Substitutions in a minibinder against a MarR-type protein

The target was an HTH marR-type domain-containing protein from Micrococcales.

Target sequence: MILLEVVHTLRAFRVAGQHQGRHAIAGTQVGVLHCLTRDDARVSDIAKQLVMSTSVVSRAVETLEHDGLVRRRSDQADGRASVISLTEKGRADLAQRYQYVSERFATGLQDWTPAEKEDALRILQRLNTNLDQLTEVLVSDERDNHSA

Starting binder sequence: SDNEEFVERAEREVDRIARLFRLAEDNLPAALFIFLTGAVLFVVIYLKIIDVKEQGDEKAVKSLERIGYRLLEIQSQEADILTEKLAEYLRSQ

Modelled complex:
């Protein structure tokens, strides 16, 4: 019963992710765009933020560049890797993706009653309390594994 | 404002979920719990977007749409991973 609901929820998010992108690289592409909304960055900086290898990020950047969503500029001063920035097309593409998702999910949630909205918030608050405890366990396990 | 506070908290909670998925890489029950928490957070964020749009607070709408999208990407990526791990676990039963 509960397992079936977990499986259903996993499938729902997989389908939602497939609609936005078909591969892990597609998910990486959106992550790259998202990082660049804050500041221009080198591939190495993006990889650090996304906790991914530079080769994976570099491939995503190549695809985004070919699609006109990002551009490179050379750092002529020290020969380091190029700085990546969003193009106007890239910013517009990302904004359209944000809005598309918002409209779809907001439409699906229009039927929620005030009581249901309160329940969602209450459940989240309880889950966050348990998440604090889980954080402590996971940090302790990481420390023990590195000490071994 | 209330909306700004919500935006800041939502961003911190999404950041926490991303970090916890990395910490729970080899712990399927923990990862599933984190995933379900993220699913509830996703619903709460999009419910808030409805309210903020009705208020006309365009800055908060833009921020929450960005945060909600980022959470969707995290959840979708983890859903792929967790689906495979759960299928392996069930086959071993």

All structures and binding outcomes described here were predicted by computer, and none was measured.

The first design changed Phe33 to Tyr in the binder's second helix, where the ring lay against the target's Leu127, Asn130 and Leu131. In silico, it performed on a par with the starting sequence, which remained the parent sequence. Tyrosine kept those neighbors and added a hydrogen bond to the Leu127 backbone, with no evident benefit.

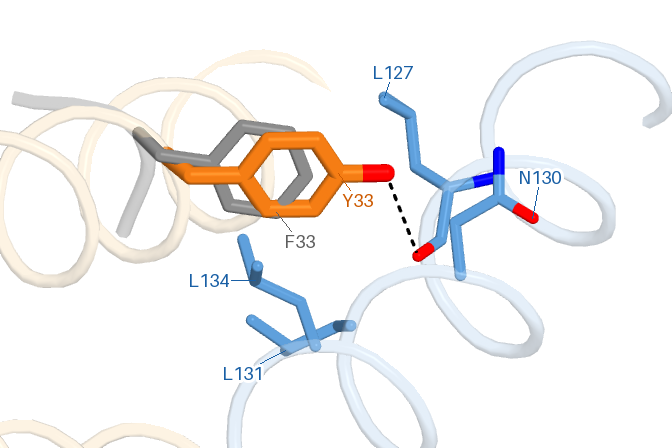
Binder Phe33 to Tyr, with the old side chain in gray, the new one in orange, and target residues Leu127, Asn130, Leu131 and Leu134 in blue. The close-ups each come from a single predicted structure, whose polar contacts are dashed; the discussion ignores those that don't recur across predictions.

Next came Glu65 to Phe and Ser76 to Arg in the binder's third helix. Glu65 had hydrogen-bonded to the target's Ser102, and Ser76 to the backbone of its Phe13 and Gly17. This design underperformed by a wide margin. Phe65 rested on the target's Tyr98 and Ser102, and Arg76 on its Gly17 and Ala26, but the original hydrogen bonds were gone. Either bulky replacement may have suited its site poorly.

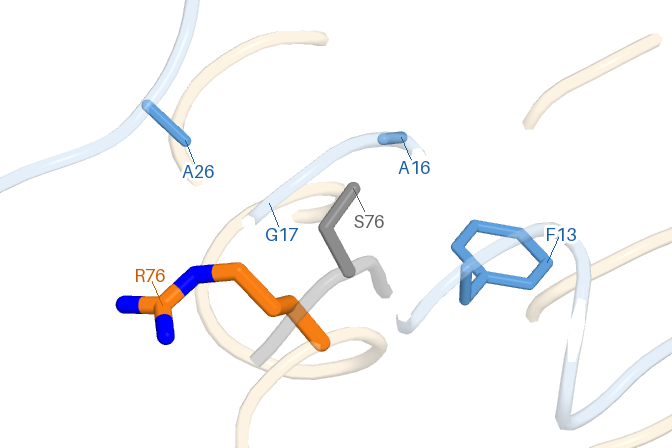
Binder Ser76 to Arg, with target Phe13, Ala16, Gly17 and Ala26.

Another design combined Ile50 to Asn, in the second helix, with Gln75 to Thr, in the third. The isoleucine had touched the target's Ala106 and Leu109, and the glutamine its Phe13. Predicted performance was unchanged. Asn50 traded the Leu109 contact for a hydrogen bond to the Ala106 backbone, while Thr75 stayed on Phe13. Binder Ser76 lost its hydrogen bonds, which suggested they were dispensable.

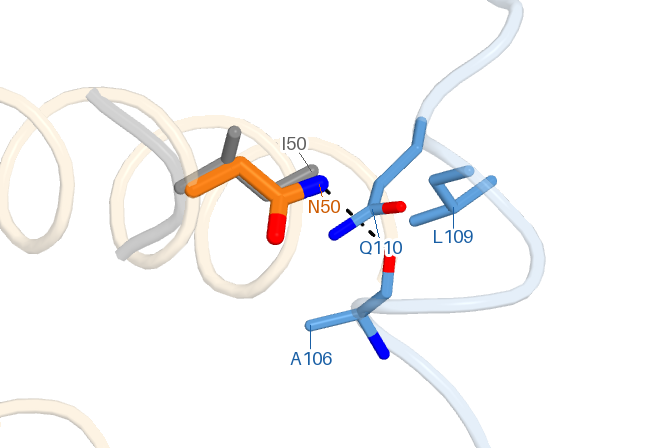
Binder Ile50 to Asn, with target Ala106, Leu109 and Gln110.

Gln75 to Tyr was then tried alone, again replacing a binder side chain that met the target's Phe13. The design underperformed the parent sequence. Tyrosine still touched Phe13, but the binder's Ser76 and Ala79 lost their contacts with it. A large, rigid ring may have crowded this stretch of helix.

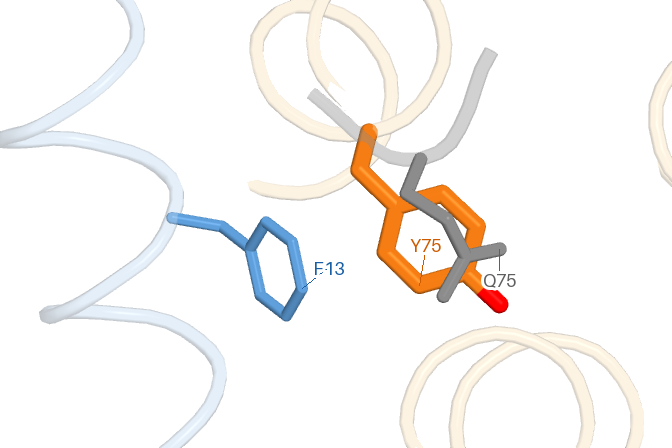
Binder Gln75 to Tyr, with target Phe13.

Phe33 to Val, Leu47 to Gln and Ser76 to Ile came together. On the target, Phe33 had covered Leu127, Asn130 and Leu131; Leu47, in the second helix, had met Leu109, Trp112 and Lys117; and Ser76 had bonded to the Phe13 and Gly17 backbone. The combination underperformed in silico. Gln47 formed hydrogen bonds to Lys117 and the Leu109 backbone but left Trp112, and Ile76 sat on Phe13 and Gly17. Val33 only grazed Leu131, making lost hydrophobic coverage a plausible cause, though it was not isolated.

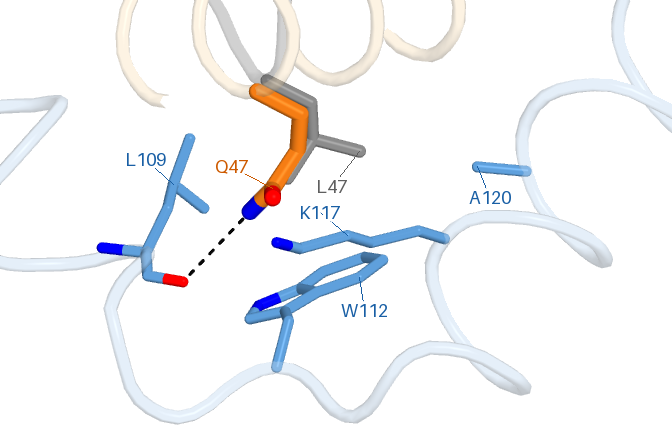
Binder Leu47 to Gln, with target Leu109, Trp112, Lys117 and Ala120.

Ser76 to Ile was also paired with Glu13 to Ser in the binder's first helix. Ser76 had bonded to the target's backbone, and Glu13 to its Asn128. This design matched the parent sequence, which stayed in place. Ser13 found no steady partner, while Ile76 lay against the target's Phe13, Ala16 and Gly17. Apparently a branched nonpolar side chain could stand in for the serine.

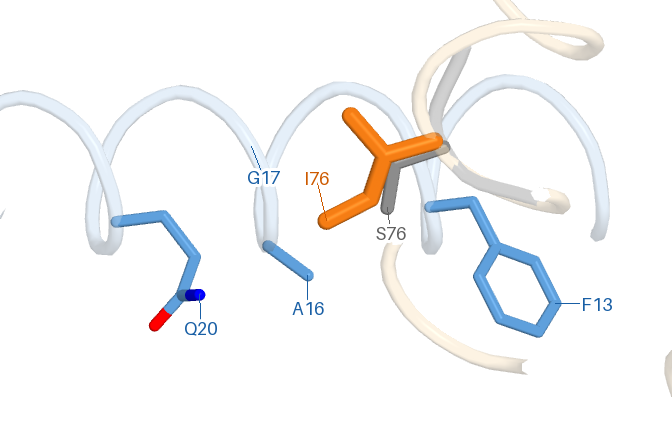
Binder Ser76 to Ile, with target Phe13, Ala16, Gly17 and Gln20.

The next design carried Phe33 to Arg, Ile50 to Gln and, in the third helix, Thr83 to Asp. The old residues had touched the target's patch around Leu127, its Ala106 and Leu109, and its Arg14, respectively. The result was severe underperformance. Asp83 gained a salt bridge to Arg14, but Gln50 had no lasting contact and Arg33 reached only the target's Leu134. Putting a charge where a ring had covered leucines probably contributed.

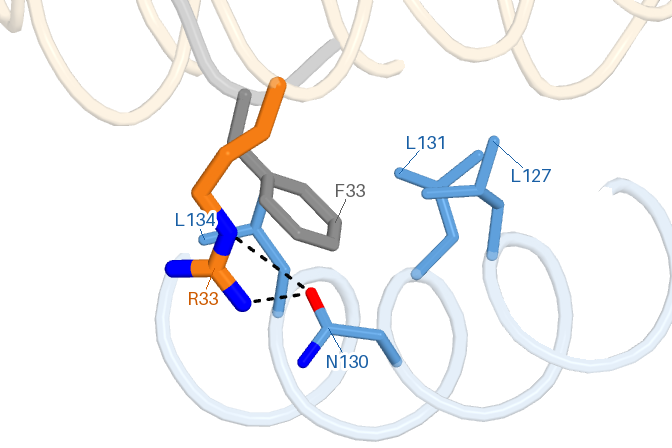
Binder Phe33 to Arg, with target Leu127, Asn130, Leu131 and Leu134.

Arg16 to Glu and Val44 to Glu altered the binder's first and second helices. Arg16 had touched the target's Leu131, hydrogen-bonded to Asn128 and formed a salt bridge with Asp132, while Val44 had rested on its Ala120 and Leu124. This pair also fell far short in silico. Glu16 ended up near the target's like-charged Glu136, and Glu44 shifted to its Gln125 and Asn128. Both charge repulsion and the loss of nonpolar packing could have been responsible.

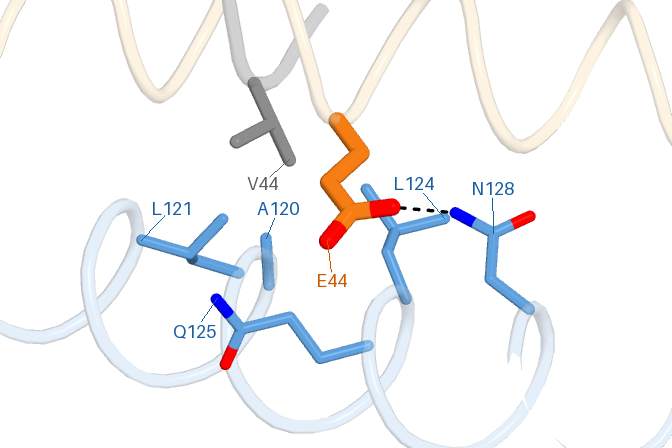
Binder Val44 to Glu, with target Ala120, Leu121, Leu124, Gln125 and Asn128.

Leu72 to Phe, Glu73 to Arg and Ser76 to Val clustered in the binder's third helix. On the target, Leu72 had met Phe13, Gln20 and Val101, Glu73 had only brushed Gln20 and Val30, and Ser76 had bonded to the Phe13 and Gly17 backbone. The design outperformed the starting sequence and became the parent sequence. Phe72 extended its reach to Ala16, Ile25 and Phe105. Arg73 lay along Ile25 and Val30 and hydrogen-bonded to the Ile25 backbone, and Val76 touched Phe13, Gly17 and Ile25. Together they seemed to fill this largely nonpolar region more fully.

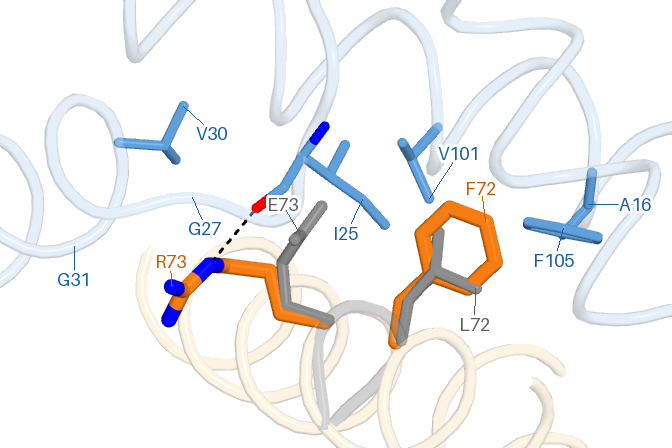
Binder Leu72 to Phe and Glu73 to Arg, with target residues including Ala16, Ile25, Val30, Val101 and Phe105.

On that background came Arg16 to Gln, Phe42 to Arg and Phe72 to Met. Arg16 had held the salt bridge to the target's Asp132, and both phenylalanines, from the second and third helices, had touched its Phe13 and Phe105. In silico, the design underperformed badly. Gln16 and Met72 made only glancing contacts, and Arg42 kept Phe105 alone. The lost salt bridge, the thinner packing and a charge among aromatic rings were all possible causes.

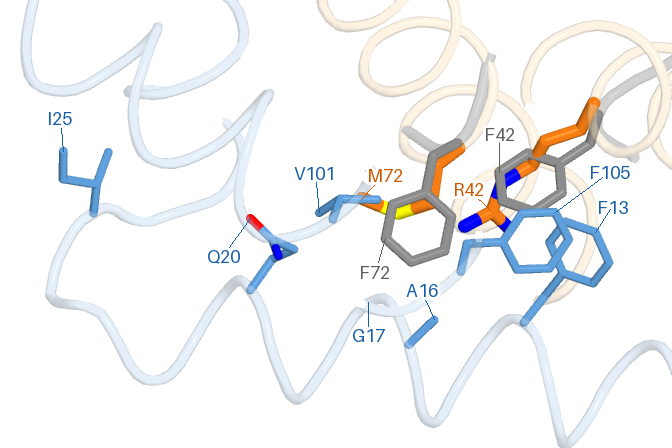
Binder Phe72 to Met and Phe42 to Arg, with target residues including Phe13, Gln20, Val101 and Phe105.

Glu65 to Trp was tried with Arg73 to Lys. The glutamate had hydrogen-bonded to the target's Ser102, and the arginine to its Ile25 backbone. Again the underperformance was large. Trp65 touched Ser102 without the bond, and Lys73 moved to the target's His34 and Thr37. Keeping a positive charge evidently did not preserve arginine's contacts, although the aromatic residue at binder position 65 could equally have been at fault.

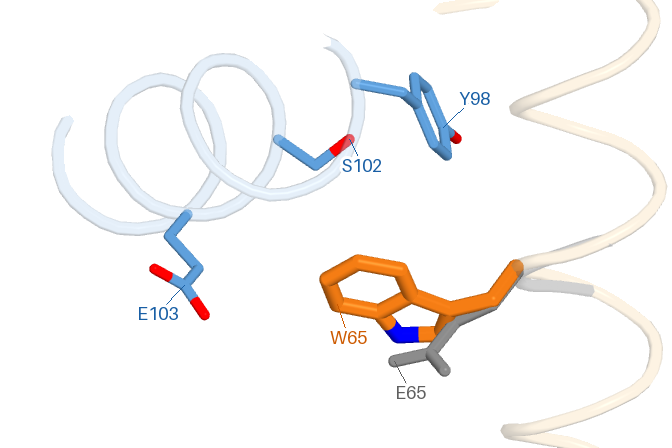
Binder Glu65 to Trp, with the old binder laid onto the new pose and target Tyr98, Ser102 and Glu103 drawn.

Arg70 to Tyr and Gln75 to Met followed, both in the third helix. Arg70 had scarcely reached the target's His34, while Gln75 had leaned on its Phe13. This pair outperformed the parent sequence and was carried forward. Tyr70 settled against His34, and Met75 remained on Phe13. Ring-to-ring contact may have helped, as may a flexible, nonpolar partner for Phe13, but the effects could not be separated.

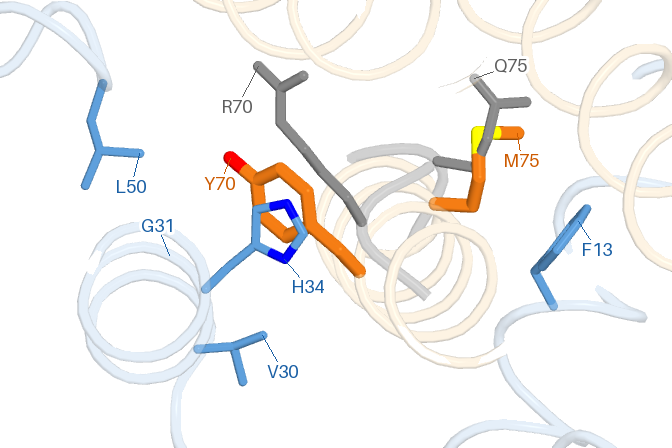
Binder Arg70 to Tyr and Gln75 to Met, with target residues including Phe13, Val30 and His34.

The next substitutions were Tyr46 to Phe and Leu47 to Gln in the second helix, and Leu86 to Ala in the third. On the target, Tyr46 had touched Val101, Ser102 and Phe105, Leu47 had touched Leu109, Trp112 and Lys117, and Leu86 had touched Leu3. The design ran level in silico and was not kept. Phe46 and Gln47 retained those partners, while Ala86 lost contact. Neither the tyrosine hydroxyl nor the Leu3 contact appeared essential.

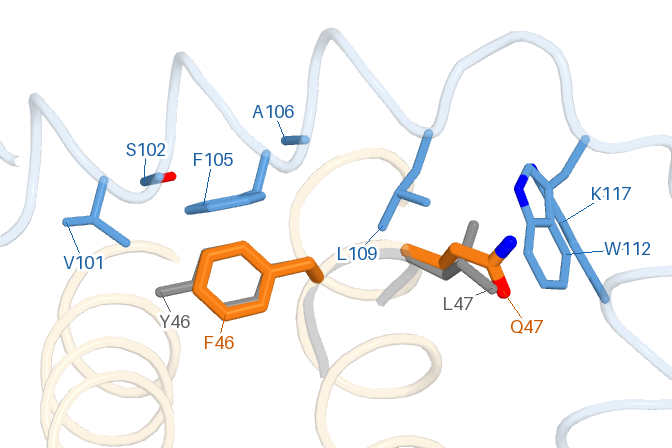
Binder Tyr46 to Phe and Leu47 to Gln, with target residues including Val101, Phe105, Leu109 and Trp112.

Leu23 to Met changed a residue in the binder's first helix that rested on the target's Leu138. It neither outperformed nor underperformed, so leucine stayed. Methionine reached the target's Val139 as well, but either nonpolar side chain seemed adequate.

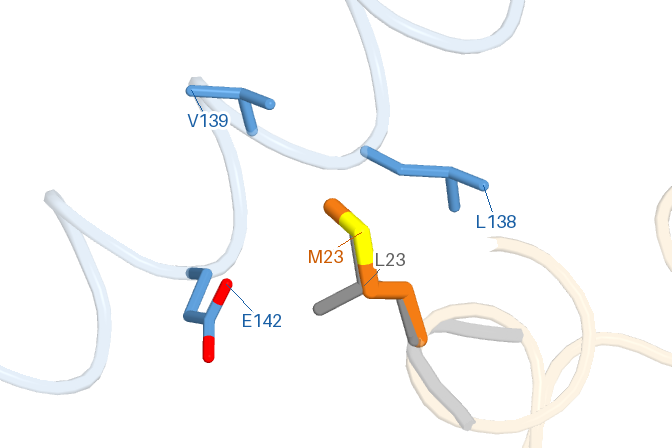
Binder Leu23 to Met, with target Leu138, Val139 and Glu142.

Phe42 to Trp and Val44 to Met enlarged two residues of the second helix. Phe42 had met the target's Phe13 and Phe105, and Val44 its Ala120, Leu121 and Leu124. Predicted performance was about the same, and the parent sequence was retained. Both replacements kept the same partners, suggesting that extra nonpolar bulk was tolerated without adding much.

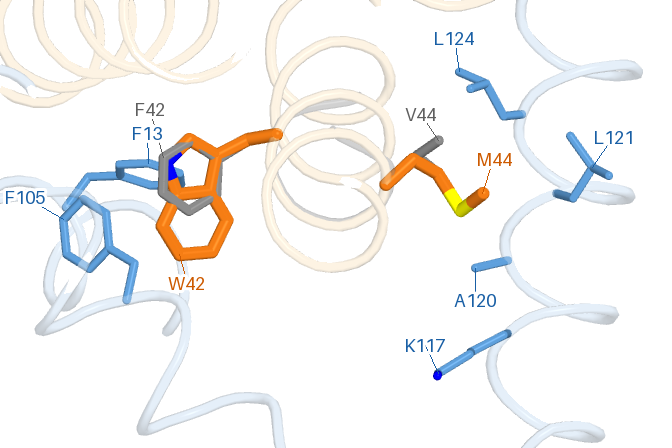
Binder Val44 to Met and Phe42 to Trp, with target residues including Phe13, Phe105, Leu121 and Leu124.

Phe42 to Val, made alone, shrank the binder side chain that touched the target's Phe13 and Phe105. This design outperformed the parent sequence in silico and replaced it. Valine still met both rings, while the binder's Glu13 and Ala24 lost their contacts with the target's Asn128 and Leu138. These contacts did not explain the gain, though a smaller residue might have fitted more easily beside the binder's Phe72.

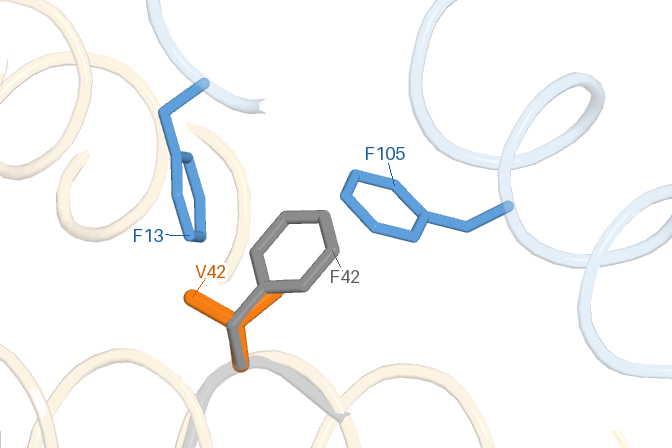
Binder Phe42 to Val, with target Phe13 and Phe105.

That design was the best overall, carrying Phe42 to Val, Arg70 to Tyr, Leu72 to Phe, Glu73 to Arg, Gln75 to Met and Ser76 to Val. It far outperformed the starting sequence in silico, with a confidently predicted interface.

Final binder sequence: SDNEEFVERAEREVDRIARLFRLAEDNLPAALFIFLTGAVLVVVIYLKIIDVKEQGDEKAVKSLERIGYYLFRIMVQEADILTEKLAEYLRSQ

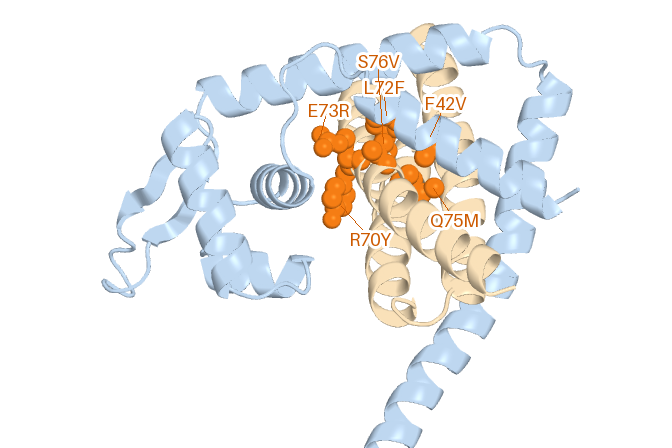
The whole final complex, with the target in pale blue, the binder in pale orange and the side chains that differ from the start as orange spheres.

Taken together, the predictions favored nonpolar side chains around the target's Phe13 and Phe105. Valine was preferred at binder position 42, with Phe72, Met75 and Val76 nearby. Tyr70 against the target's His34 and Arg73 at its Ile25 backbone completed that region, although all the third-helix gains came in combinations.

Along the binder's second helix, the predictions favored an aromatic ring at 33 and a nonpolar residue at 44, facing the target's leucines, with a ring at 46 against its Val101 and Phe105. They also supported keeping binder Arg16 opposite the target's Asp132, and binder Glu65 at its Ser102.

The substitution most clearly worth avoiding was tyrosine at binder position 75, which underperformed on its own. Charges at 33, 42 or 44, aromatics at 65, arginine at 76, lysine at 73, methionine at 72 and replacements of Arg16 all occurred in designs predicted to do far worse, though always alongside other substitutions.